# Reading a Carrier Domain Surface: What an Antibody Needs Here

How does an antibody grip a patch that is greasy in the middle and charged around the edge? That is the problem posed by this target, a carrier domain-containing protein from the Terrabacteria group. Carrier domains typically ferry tethered intermediates between enzymes. The binder is an antibody Fv, with a heavy chain (HC) and a light chain (LC). Each chain is numbered sequentially as shown, not by an antibody scheme.

Target sequence: MTTINEDVFKIVAQVAKKKSEDLNLETRLAEDLMLKSMSKIELAALLENKFNITISNFEIRLPKNIKEIIELVQSKIK

Starting design, HC and LC: VH: EVQLQQSGAELVRPGALVKLSCKASGFSITDRVMHWVKQRPEQGLEWIGWIYLPMDATIYDPRFRGKASITADTSSNTAYLQLSSLTSEDAAVYYCATTDVQTGSPLEYWGQGTTLTVSA VL: DIQMTQSPSSLFASLGGKVTITCKASQDIENELAWFQHKPGKGPRLLIHYASTLQPGIPSRFSGSGSGRDYSFSISNLEPEDIATYYCLQYEDGYTFGGGTKLEIK

Structure prediction before any mutation:
């Protein structure tokens, strides 16, 4: 059984082509991982499938770091 | 029908503070992104920032940090742009605009604009 | 910051003719580019988003194309109501308008 945090770290690591152990809550999506729009669209799709939620293209661009991705996911799960 | 009705023209003194309003109808400001855009006659359009209430998020272009403050009042369905420490460079027409997060069409609907004049 | 270079700054054209306006981004914006029409006394009007997708109610004589850093906007069969200033906007990272193109029709 995995936590939301563990699952988000794995997904972000997959999209960024990094190891999940190299990431932390303060890791910035743009400045540290250099994620662009297509990578963020992929990120949203993976999060949607994993958590059975809906994340718009606008919404996935709001988080600046991994902590904020987790907060977005939690807000959608209820 | 989505409509954005902006407050009337303002004449203010240098160094003062002004608060412009943008009342939405046809949607709730909790459902869309509310943007502000500045236009000076010879400068074209400049994006100021947006507020997105569902995520309690407000973002500004770096040129407007410390100058602009974007807020909203859900009970009146109104977004606000506050401009501080006014100078002649702040004299412009200010627009509000909205983006529906579901359609992805950026700045899809616009208000009529508010003219801000800064007296010498 | 993503910079947008819009060309030309002004245009003169004939009724029934065709004009083309270009925008070049300082980096790949992945088709996240919109085109707006702006007439004095009114708010701007969104014509096209995602480089080439026409907004509902916009005549098909307006078109957009491009990819990467280079984008074009065209109006065919020009009509008097097309007198306006046109702007591109990139929305891939932040929001940056092009400098605008003032269209005049003889």
């Amino acid at each position: 059984m995995t936590t939301i945090n563990e699952d988000v770290f794995k997904i972000v690591a997959q999209v960024a082509k990094k190891k999940s152990e190299d990431l932390n809550l303060e890791t910035r999506l743009a400045e540290d991982l250099m994620l662009k729009s297509m990578s963020k669209i992929e990120l949203a799709a993976l999060l949607e499938n994993k958590f059975n939620i809906t994340i718009s293209n606008f919404e996935i661009r709001l988080p600046k770091n991994i902590k904020e991705i987790i907060e977005l996911v939690q807000s959608k799960i209820k | 029908e989505v409509q954005l009705q902006q407050s009337g023209a303002e004449l203010v003194r240098p160094g003062a503070l002004v608060k412009l309003s943008c009342k939405a109808s046809g949607f709730s400001i909790t459902d869309r992104v509310m943007h502000w855009v500045k236009q000076r006659p010879e400068q074209g359009l400049e994006w100021i920032g947006w507020i997105y209430l569902p995520m309690d998020a407000t973002i500004y272009d770096p040129r407007f940090r410390g100058k602009a403050s974007i807020t909203a009042d859900t009970s009146s369905n109104t977004a606000y742009l506050q401009l501080s420490s006014l100078t002649s460079e702040d004299a412009a027409v200010y627009y509000c605009a909205t983006t529906d997060v579901q359609t992805g069409s950026p700045l899809e609907y616009w208000g009529q604009g508010t003219t801000l004049t800064v007296s010498a | 910051d993503i910079q947008m270079t819009q060309s030309p700054s002004s245009l003169f054209a004939s009724l029934g003719g065709k004009v083309t306006i270009t925008c070049k981004a300082s980096q790949d914006i992945e088709n996240e580019l919109a085109w707006f029409q702006h007439k004095p006394g009114k708010g701007p009007r969104l014509l096209i988003h995602y480089a080439s997708t026409l907004q509902p109610g916009i005549p098909s004589r307006f078109s957009g194309s491009g990819s990467g850093r280079d984008y074009s906007f065209s109006i065919s069969n020009l009509e008097p109501e097309d007198i306006a200033t046109y702007y591109c906007l990139q929305y891939e990272d932040g929001y940056t308008f092009g400098g605008g193109t003032k269209l005049e029709i003889k």

At the site, target Phe58, Leu62 and Leu72 offer hydrophobic surface, and Phe58 adds an aromatic ring. Around them lie acidic Glu59, basic Lys36, Arg61 and Lys64, and the polar residues Ser37, Ser56 and Asn57. A binder has to bury the greasy part while giving the charged groups suitable partners.

All structures here are computed, and so is every verdict that a mutation helps, hurts or leaves binding alone; nothing is measured. Each round mutates the incumbent, the best design so far.

## Round 1: HC Y52F, LC E30F and LC Y95S

Q: HC Y52F, in CDR-H2, keeps an aromatic ring but removes its hydroxyl. LC E30F, in CDR-L1, swaps an acid for a ring, and LC Y95S, in CDR-L3, swaps a ring for a small polar group. How does the trio fare?

A: It ranks worse than the incumbent, which stays. In the incumbent, HC Tyr52 lies against target Phe58 and Glu59 and hydrogen-bonds to Glu59. LC Glu30 rests on target Ser37, while LC Tyr95 only grazes Phe58. The variant's placement is unreliable, so its new contacts cannot be read. Losing the hydroxyl may cost the bond to Glu59, but the three mutations cannot be separated.

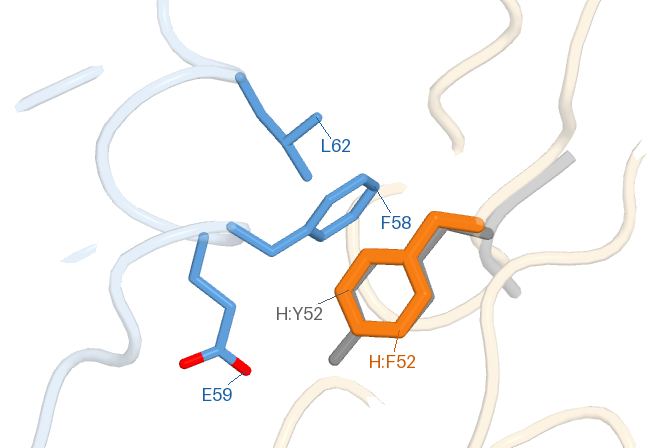
HC Y52F near target Phe58, Glu59 and Leu62, laid onto the earlier design's pose, with the old side chain gray, the new one orange and target residues blue. Each close-up shows one of several predicted models, with close polar atoms joined by dashes; some don't hold up in repeat predictions, and the text doesn't count them.

## Round 2: HC A57K and LC E32D

Q: HC A57K puts a long, positively charged side chain in CDR-H2. LC E32D, in CDR-L1, shortens an acid but keeps its charge. Does the pair help?

A: Yes, it is predicted to strengthen binding, and it becomes the incumbent. LC Glu32 forms a salt bridge with target Arg61, and LC Asp32 keeps it, as expected when the negative charge is preserved. HC Ala57 has no steady target contact, and Lys57 gains only a light touch on target Leu62. Which mutation brings the benefit is unresolved.

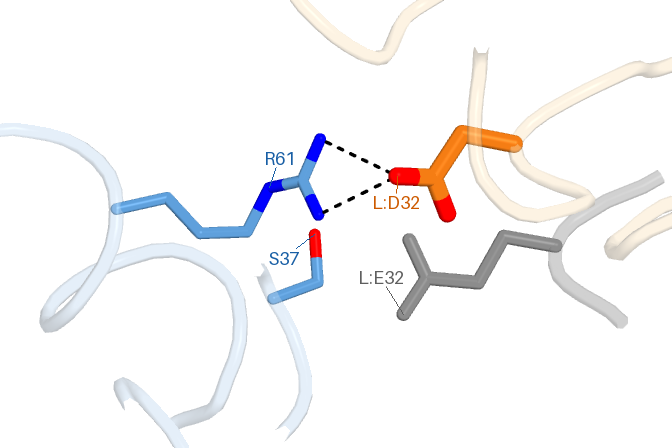
LC E32D beside target Ser37 and Arg61.

## Round 3: HC V33M and HC Y52R

Q: HC V33M lengthens a hydrophobic side chain in CDR-H1. HC Y52R replaces a CDR-H2 aromatic with a positive charge. Can the site accept both?

A: The pair is predicted to be severely damaging, so the incumbent holds. It gives up HC Val33's packing against target Phe58, along with HC Tyr52's contacts with Phe58 and Glu59 and its hydrogen bond to Glu59. Arginine's charge might appeal to Glu59, but it lacks tyrosine's aromatic ring. No dependable pose emerges to show what replaces the old contacts, and the blame cannot be divided.

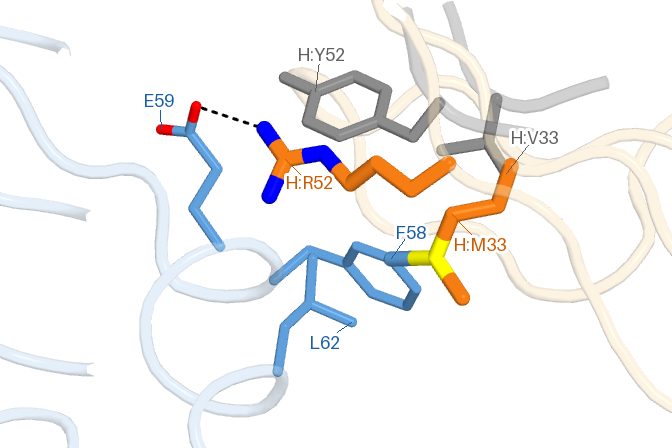
HC V33M and HC Y52R near target Phe58, Glu59 and Leu62.

## Round 4: HC D100E and HC V101T

Q: Both mutations fall in CDR-H3. HC D100E lengthens an acid, and HC V101T trades a hydrophobic side chain for a similarly sized one with a hydroxyl. Better or worse?

A: Better: the pair is expected to enhance affinity and is carried forward. HC Val101 rests on target Ser56 and Phe58. Thr101 stays against Phe58 and also gains a backbone-to-backbone hydrogen bond with it, which may help. Position 100 has no steady target contact before or after, though its share of the effect is not isolated.

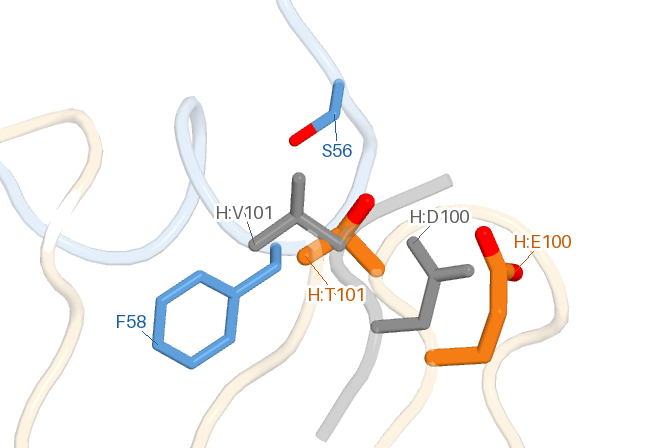
HC D100E and HC V101T near target Ser56 and Phe58.

## Round 5: HC T99S, HC S105L and LC E92Q

Q: In CDR-H3, HC T99S trims a small polar residue and HC S105L adds a greasy one. In CDR-L3, LC E92Q removes a negative charge. What is the net effect?

A: The set is predicted to be tolerated, with binding about the same, so the incumbent remains. LC Glu92 makes a salt bridge and a backbone hydrogen bond to target Arg61. Gln92, lacking the charge, keeps only slight contact with Ser37 and Arg61. Neither heavy-chain position has a steady target contact in either design. The lost salt bridge may matter little, or another mutation may offset it.

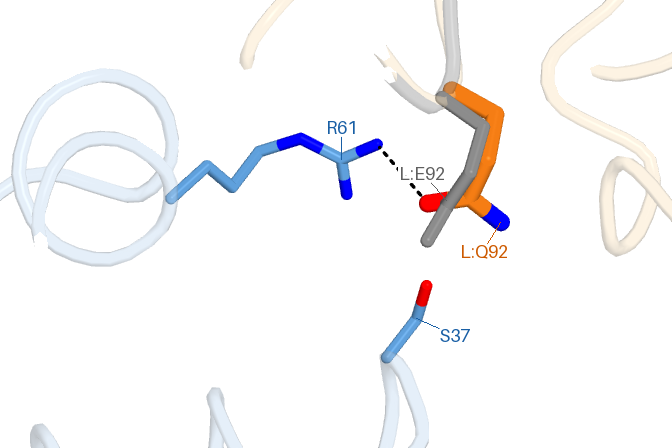
LC E92Q beside target Ser37 and Arg61.

## Round 6: HC G104R and LC E92Q

Q: HC G104R gives a bare glycine in CDR-H3 a long, positive side chain. LC E92Q again neutralizes an acid in CDR-L3. Does this pairing shift the balance?

A: Hardly at all; predicted binding is about equal, and the incumbent stays. LC Gln92 loses the salt bridge to target Arg61 but retains the backbone hydrogen bond. HC Gly104 has no steady target contact, whereas Arg104 brings its positive charge close to that of Arg61. Such like charges would normally repel, yet no clear penalty shows.

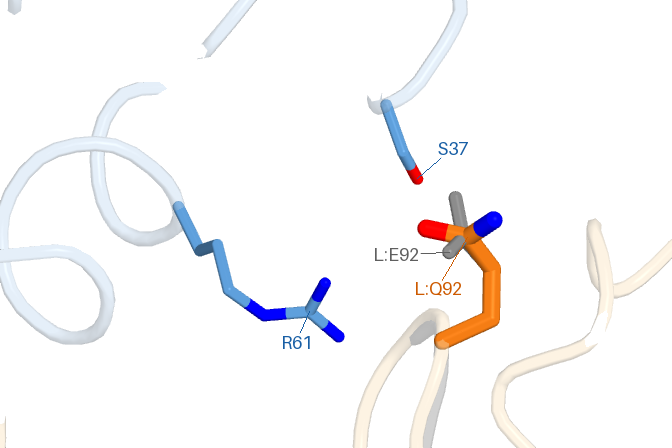
LC E92Q, as modelled alongside HC G104R, near target Ser37 and Arg61.

## Round 7: HC V33Y and HC Y52I

Q: HC V33Y introduces a ring in CDR-H1, while HC Y52I removes one from CDR-H2. Can the aromatic character simply move?

A: Apparently not: the double mutant ranks far worse and is dropped. HC Val33 and Tyr52 both rest on target Phe58 in the incumbent, and Tyr52 also touches and hydrogen-bonds to Glu59. Isoleucine cannot supply that polar bond through its side chain. Tyrosine at 33 may be too bulky, but the model offers no trustworthy pose to test this.

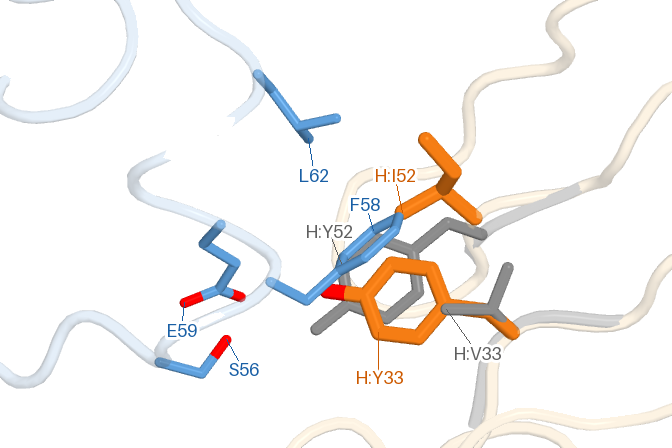
HC V33Y and HC Y52I near target Ser56, Phe58, Glu59 and Leu62, laid onto the earlier design's pose.

## Round 8: HC L53A, LC T53N and LC Y91N

Q: HC L53A shrinks a greasy residue in CDR-H2. LC T53N enlarges a polar one in CDR-L2, and LC Y91N swaps a ring for an amide in CDR-L3. Are these positions forgiving?

A: Not together, since the trio is predicted to weaken binding greatly. The incumbent is kept. Of the three original residues, only LC Tyr91 meets the target, and it just brushes Arg61. These contacts do not explain so large a loss, and the variant's pose is too uncertain to help.

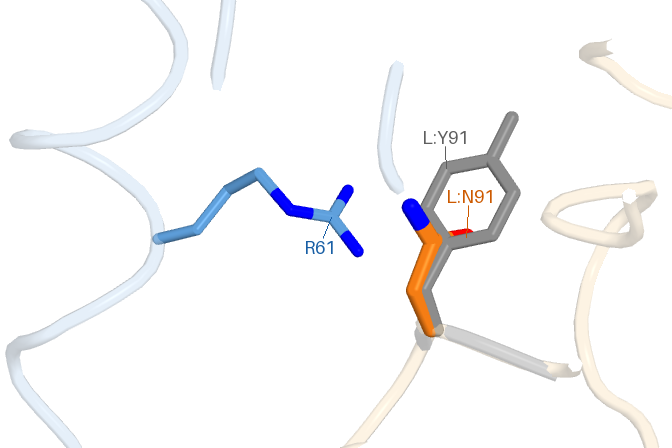
LC Y91N near target Arg61, laid onto the earlier design's pose.

## Round 9: HC V33L, HC Y52T and LC Y91W

Q: HC V33L makes a modest hydrophobic enlargement in CDR-H1. HC Y52T keeps a hydroxyl but loses the ring in CDR-H2, and LC Y91W enlarges a ring in CDR-L3. Is this a gentler mix?

A: No, it is expected to reduce affinity drastically, and the incumbent survives. Val33's packing on target Phe58 is at stake, as are Tyr52's packing on Phe58 and Glu59 and its hydrogen bond to Glu59. Threonine retains a hydroxyl but not the aromatic surface, which may be one cause. The new arrangement is not confidently modelled, and the effects remain entangled.

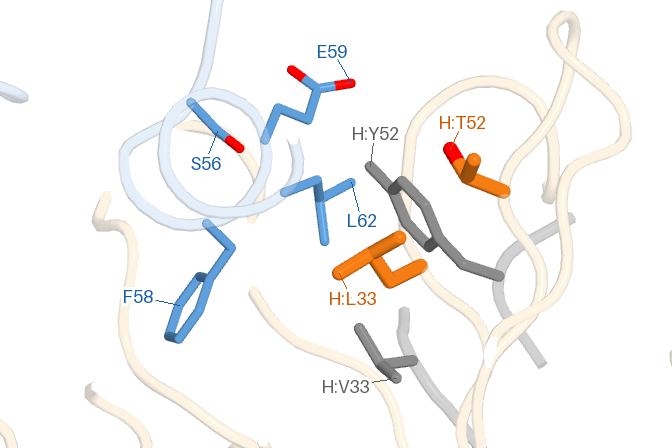
HC V33L and HC Y52T near target Ser56, Phe58, Glu59 and Leu62.

## Round 10: LC E92Q

Q: Now LC E92Q stands alone, turning the CDR-L3 acid into its neutral amide. What does the charge contribute?

A: Little, it seems: the mutation is predicted to be tolerated, with no meaningful change, and the incumbent stays. Glu92's salt bridge and backbone hydrogen bond to target Arg61 give way to slight contacts with Ser37 and Arg61. LC Asp32 still offers Arg61 a negative partner, which may be why the loss is affordable.

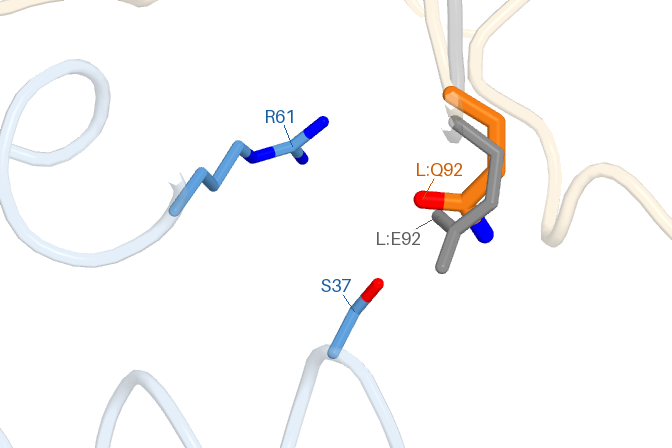
The single mutation LC E92Q beside target Ser37 and Arg61.

## Round 11: LC Y91M

Q: LC Y91M replaces a CDR-L3 aromatic with a flexible, hydrophobic side chain. Is the ring dispensable?

A: The mutation is predicted to diminish binding, so it is not adopted. Tyr91 has only marginal contact with target Arg61, while Met91 gains a backbone hydrogen bond to it. Elsewhere, however, the backbone bond between HC Thr101 and target Phe58 disappears. That loss may outweigh the local gain.

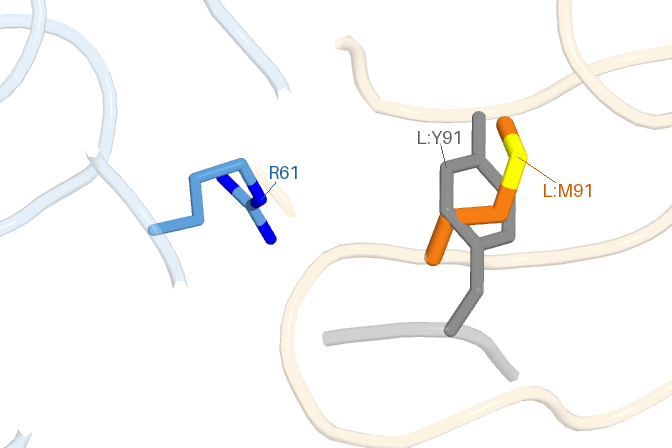
LC Y91M near target Arg61.

## Round 12: HC Y52W

Q: HC Y52W exchanges one CDR-H2 aromatic for a larger one without the hydroxyl. Will another ring do?

A: Far from it; this single mutation is predicted to be strongly damaging, and the incumbent remains. Tyr52 combines contact with target Phe58 and Glu59 with a hydrogen bond to Glu59. Tryptophan is aromatic too, so a ring alone is evidently not enough in the model. Its bulk or the missing hydroxyl may be to blame, but its pose is unresolved.

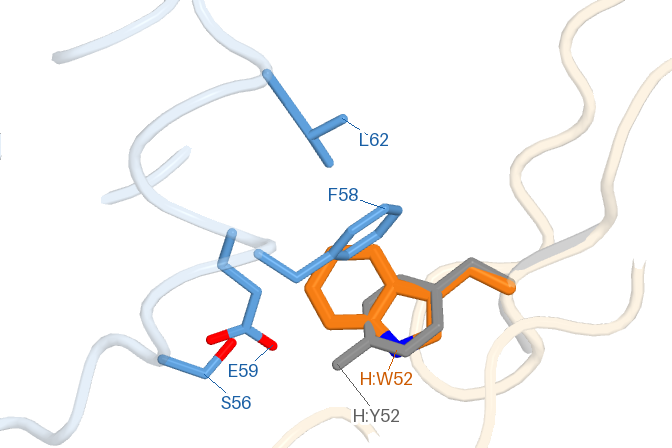
HC Y52W near target Ser56, Phe58, Glu59 and Leu62, laid onto the earlier design's pose.

## Round 13: HC T99S, HC G104R and HC L107I

Q: Three CDR-H3 mutations arrive together. HC T99S trims a side chain, HC G104R adds a long positive one, and HC L107I reshapes a hydrophobic one. Do they cooperate?

A: The trio ranks better and becomes the incumbent. HC Arg104 now lies against target Arg61, where Gly104 had no steady contact. The two positive charges are close, so the added packing may compensate for some repulsion. Positions 99 and 107 show no steady target contact before or after, and the gain cannot be assigned to any one mutation.

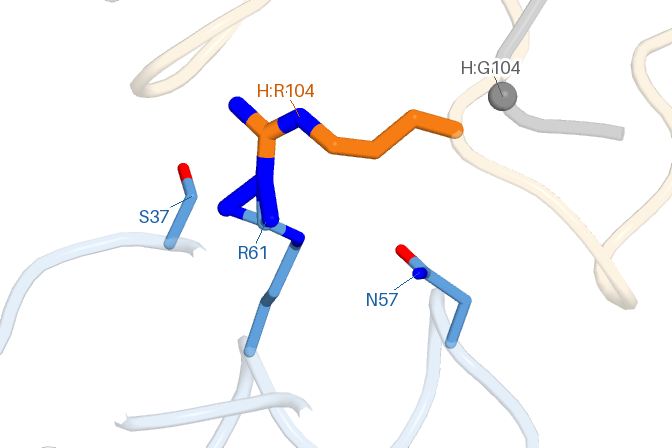
HC G104R near target Ser37, Asn57 and Arg61.

## Round 14: HC S105L

Q: HC S105L places a greasy side chain in CDR-H3, this time by itself. Is it harmless?

A: It is predicted to weaken binding, and the incumbent stands. Neither Ser105 nor Leu105 has a steady target contact, so the contacts leave the drop unexplained. The same mutation sat within a tolerated set earlier, but that set was built on a different incumbent.

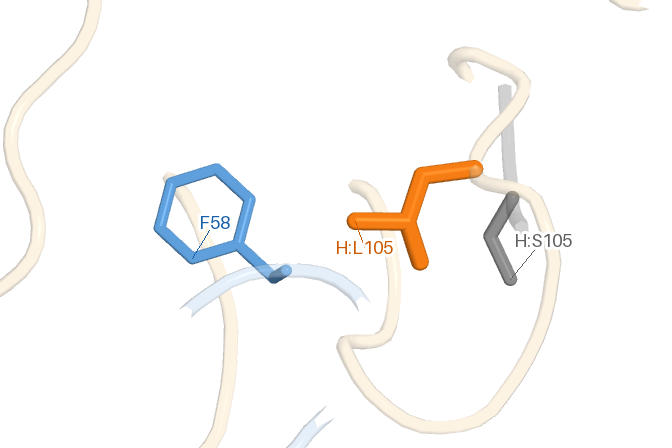
HC S105L, shown with target Phe58.

## Round 15: HC V33M

Q: HC V33M is tested alone, lengthening a compact hydrophobic residue in CDR-H1. Does the site have room?

A: Seemingly not, as the mutation ranks far worse and is set aside. Val33 rests on target Phe58. Methionine is also hydrophobic, so its greater length is a plausible problem. With no reliable pose, that remains an inference.

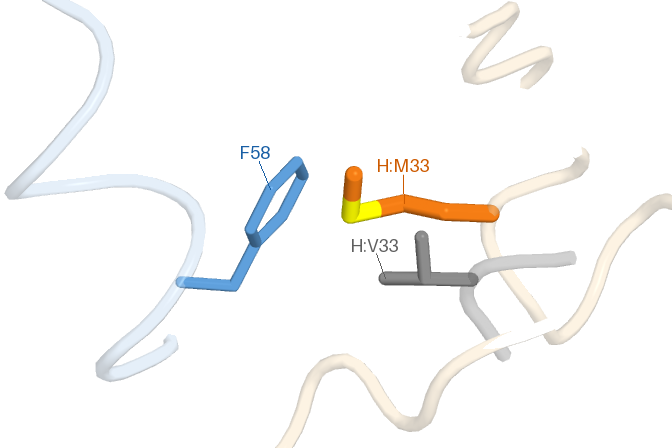
HC V33M near target Phe58.

## Round 16: HC P54N and HC R104L

Q: HC P54N puts a polar amide in CDR-H2, and HC R104L replaces a CDR-H3 charge with a greasy side chain. Does removing the positive charge near Arg61 pay off?

A: Not in this pairing, which is expected to reduce affinity; the incumbent is retained. HC Leu104 packs against target Asn57 and Arg61, whereas Arg104 meets Arg61 alone. HC Pro54 skims Glu59, and Asn54 lightly touches Glu59 and Lys76. The variant thus gains contacts yet scores lower, which the contacts do not explain.

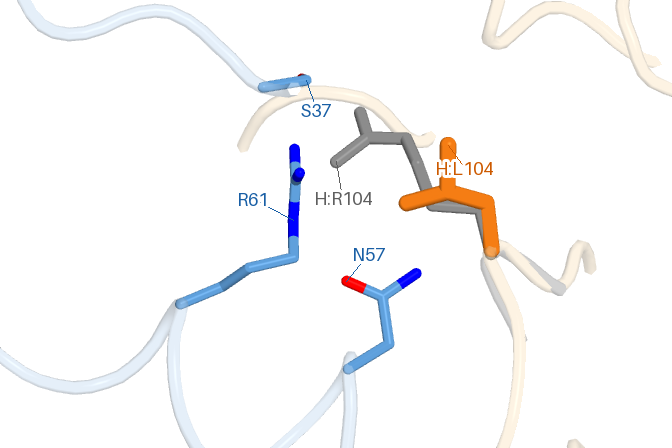
HC R104L near target Ser37, Asn57 and Arg61.

## Round 17: HC S99Q

Q: HC S99Q extends a short polar side chain in CDR-H3 into a longer amide. Can it reach something useful?

A: It can: the mutation is predicted to be advantageous and is carried forward. Ser99 has no steady target contact, while Gln99 settles against target Phe58. Greater reach over the aromatic surface is a likely reason.

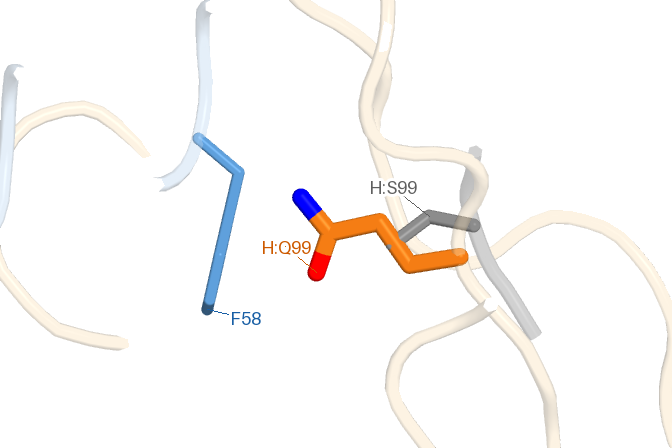
HC S99Q near target Phe58.

## The resulting design

The overall best is the Round 17 design, predicted to bind far better than the start. It carries HC T99Q, A57K, D100E, V101T, G104R and L107I, plus LC E32D. Its modelled interface earns only moderate confidence.

Final design, HC and LC: VH: EVQLQQSGAELVRPGALVKLSCKASGFSITDRVMHWVKQRPEQGLEWIGWIYLPMDKTIYDPRFRGKASITADTSSNTAYLQLSSLTSEDAAVYYCATQETQTRSPIEYWGQGTTLTVSA VL: DIQMTQSPSSLFASLGGKVTITCKASQDIENDLAWFQHKPGKGPRLLIHYASTLQPGIPSRFSGSGSGRDYSFSISNLEPEDIATYYCLQYEDGYTFGGGTKLEIK

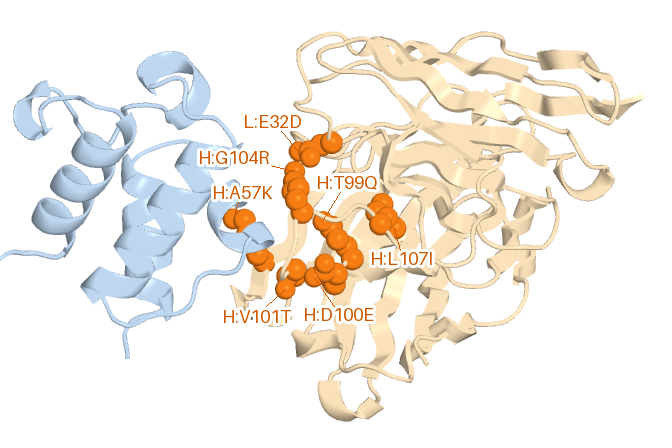
The whole final complex, with the target pale blue, the binder pale orange and the side chains that differ from the start shown as orange spheres.

## What this target wants from a binder

The predictions favor a close-fitting cover over target Phe58. HC33 should stay a compact valine: methionine alone is predicted to be very damaging, and leucine and tyrosine appear only in sets that fail. HC52 should stay tyrosine, whose ring and hydrogen bond to Glu59 go together. Tryptophan alone fails badly, and phenylalanine, arginine, isoleucine and threonine all sit in losing combinations. HC Trp50 and Met55 also cover hydrophobic surface, including Leu62, but neither is tested.

In CDR-H3, the predictions support glutamine at 99 for its reach to Phe58. Threonine at 101 is favored more cautiously, because it arrives with D100E. Arginine at 104 belongs to a winning set despite facing Arg61, though it makes no clear difference when paired with LC E92Q. Leucine at 105 is best avoided in the later background.

On the light chain, an acid at 32 suits Arg61, and aspartate serves within a winning pair. The acid at 92 looks dispensable, since glutamine is tolerated alone. Tyr91 is worth keeping despite its slight contact, because methionine alone is predicted to hurt. In the final model, LC Glu30 hydrogen-bonds to Ser37 and LC Asp93 pairs with Lys64. Keeping both is sensible, but no round isolates either one.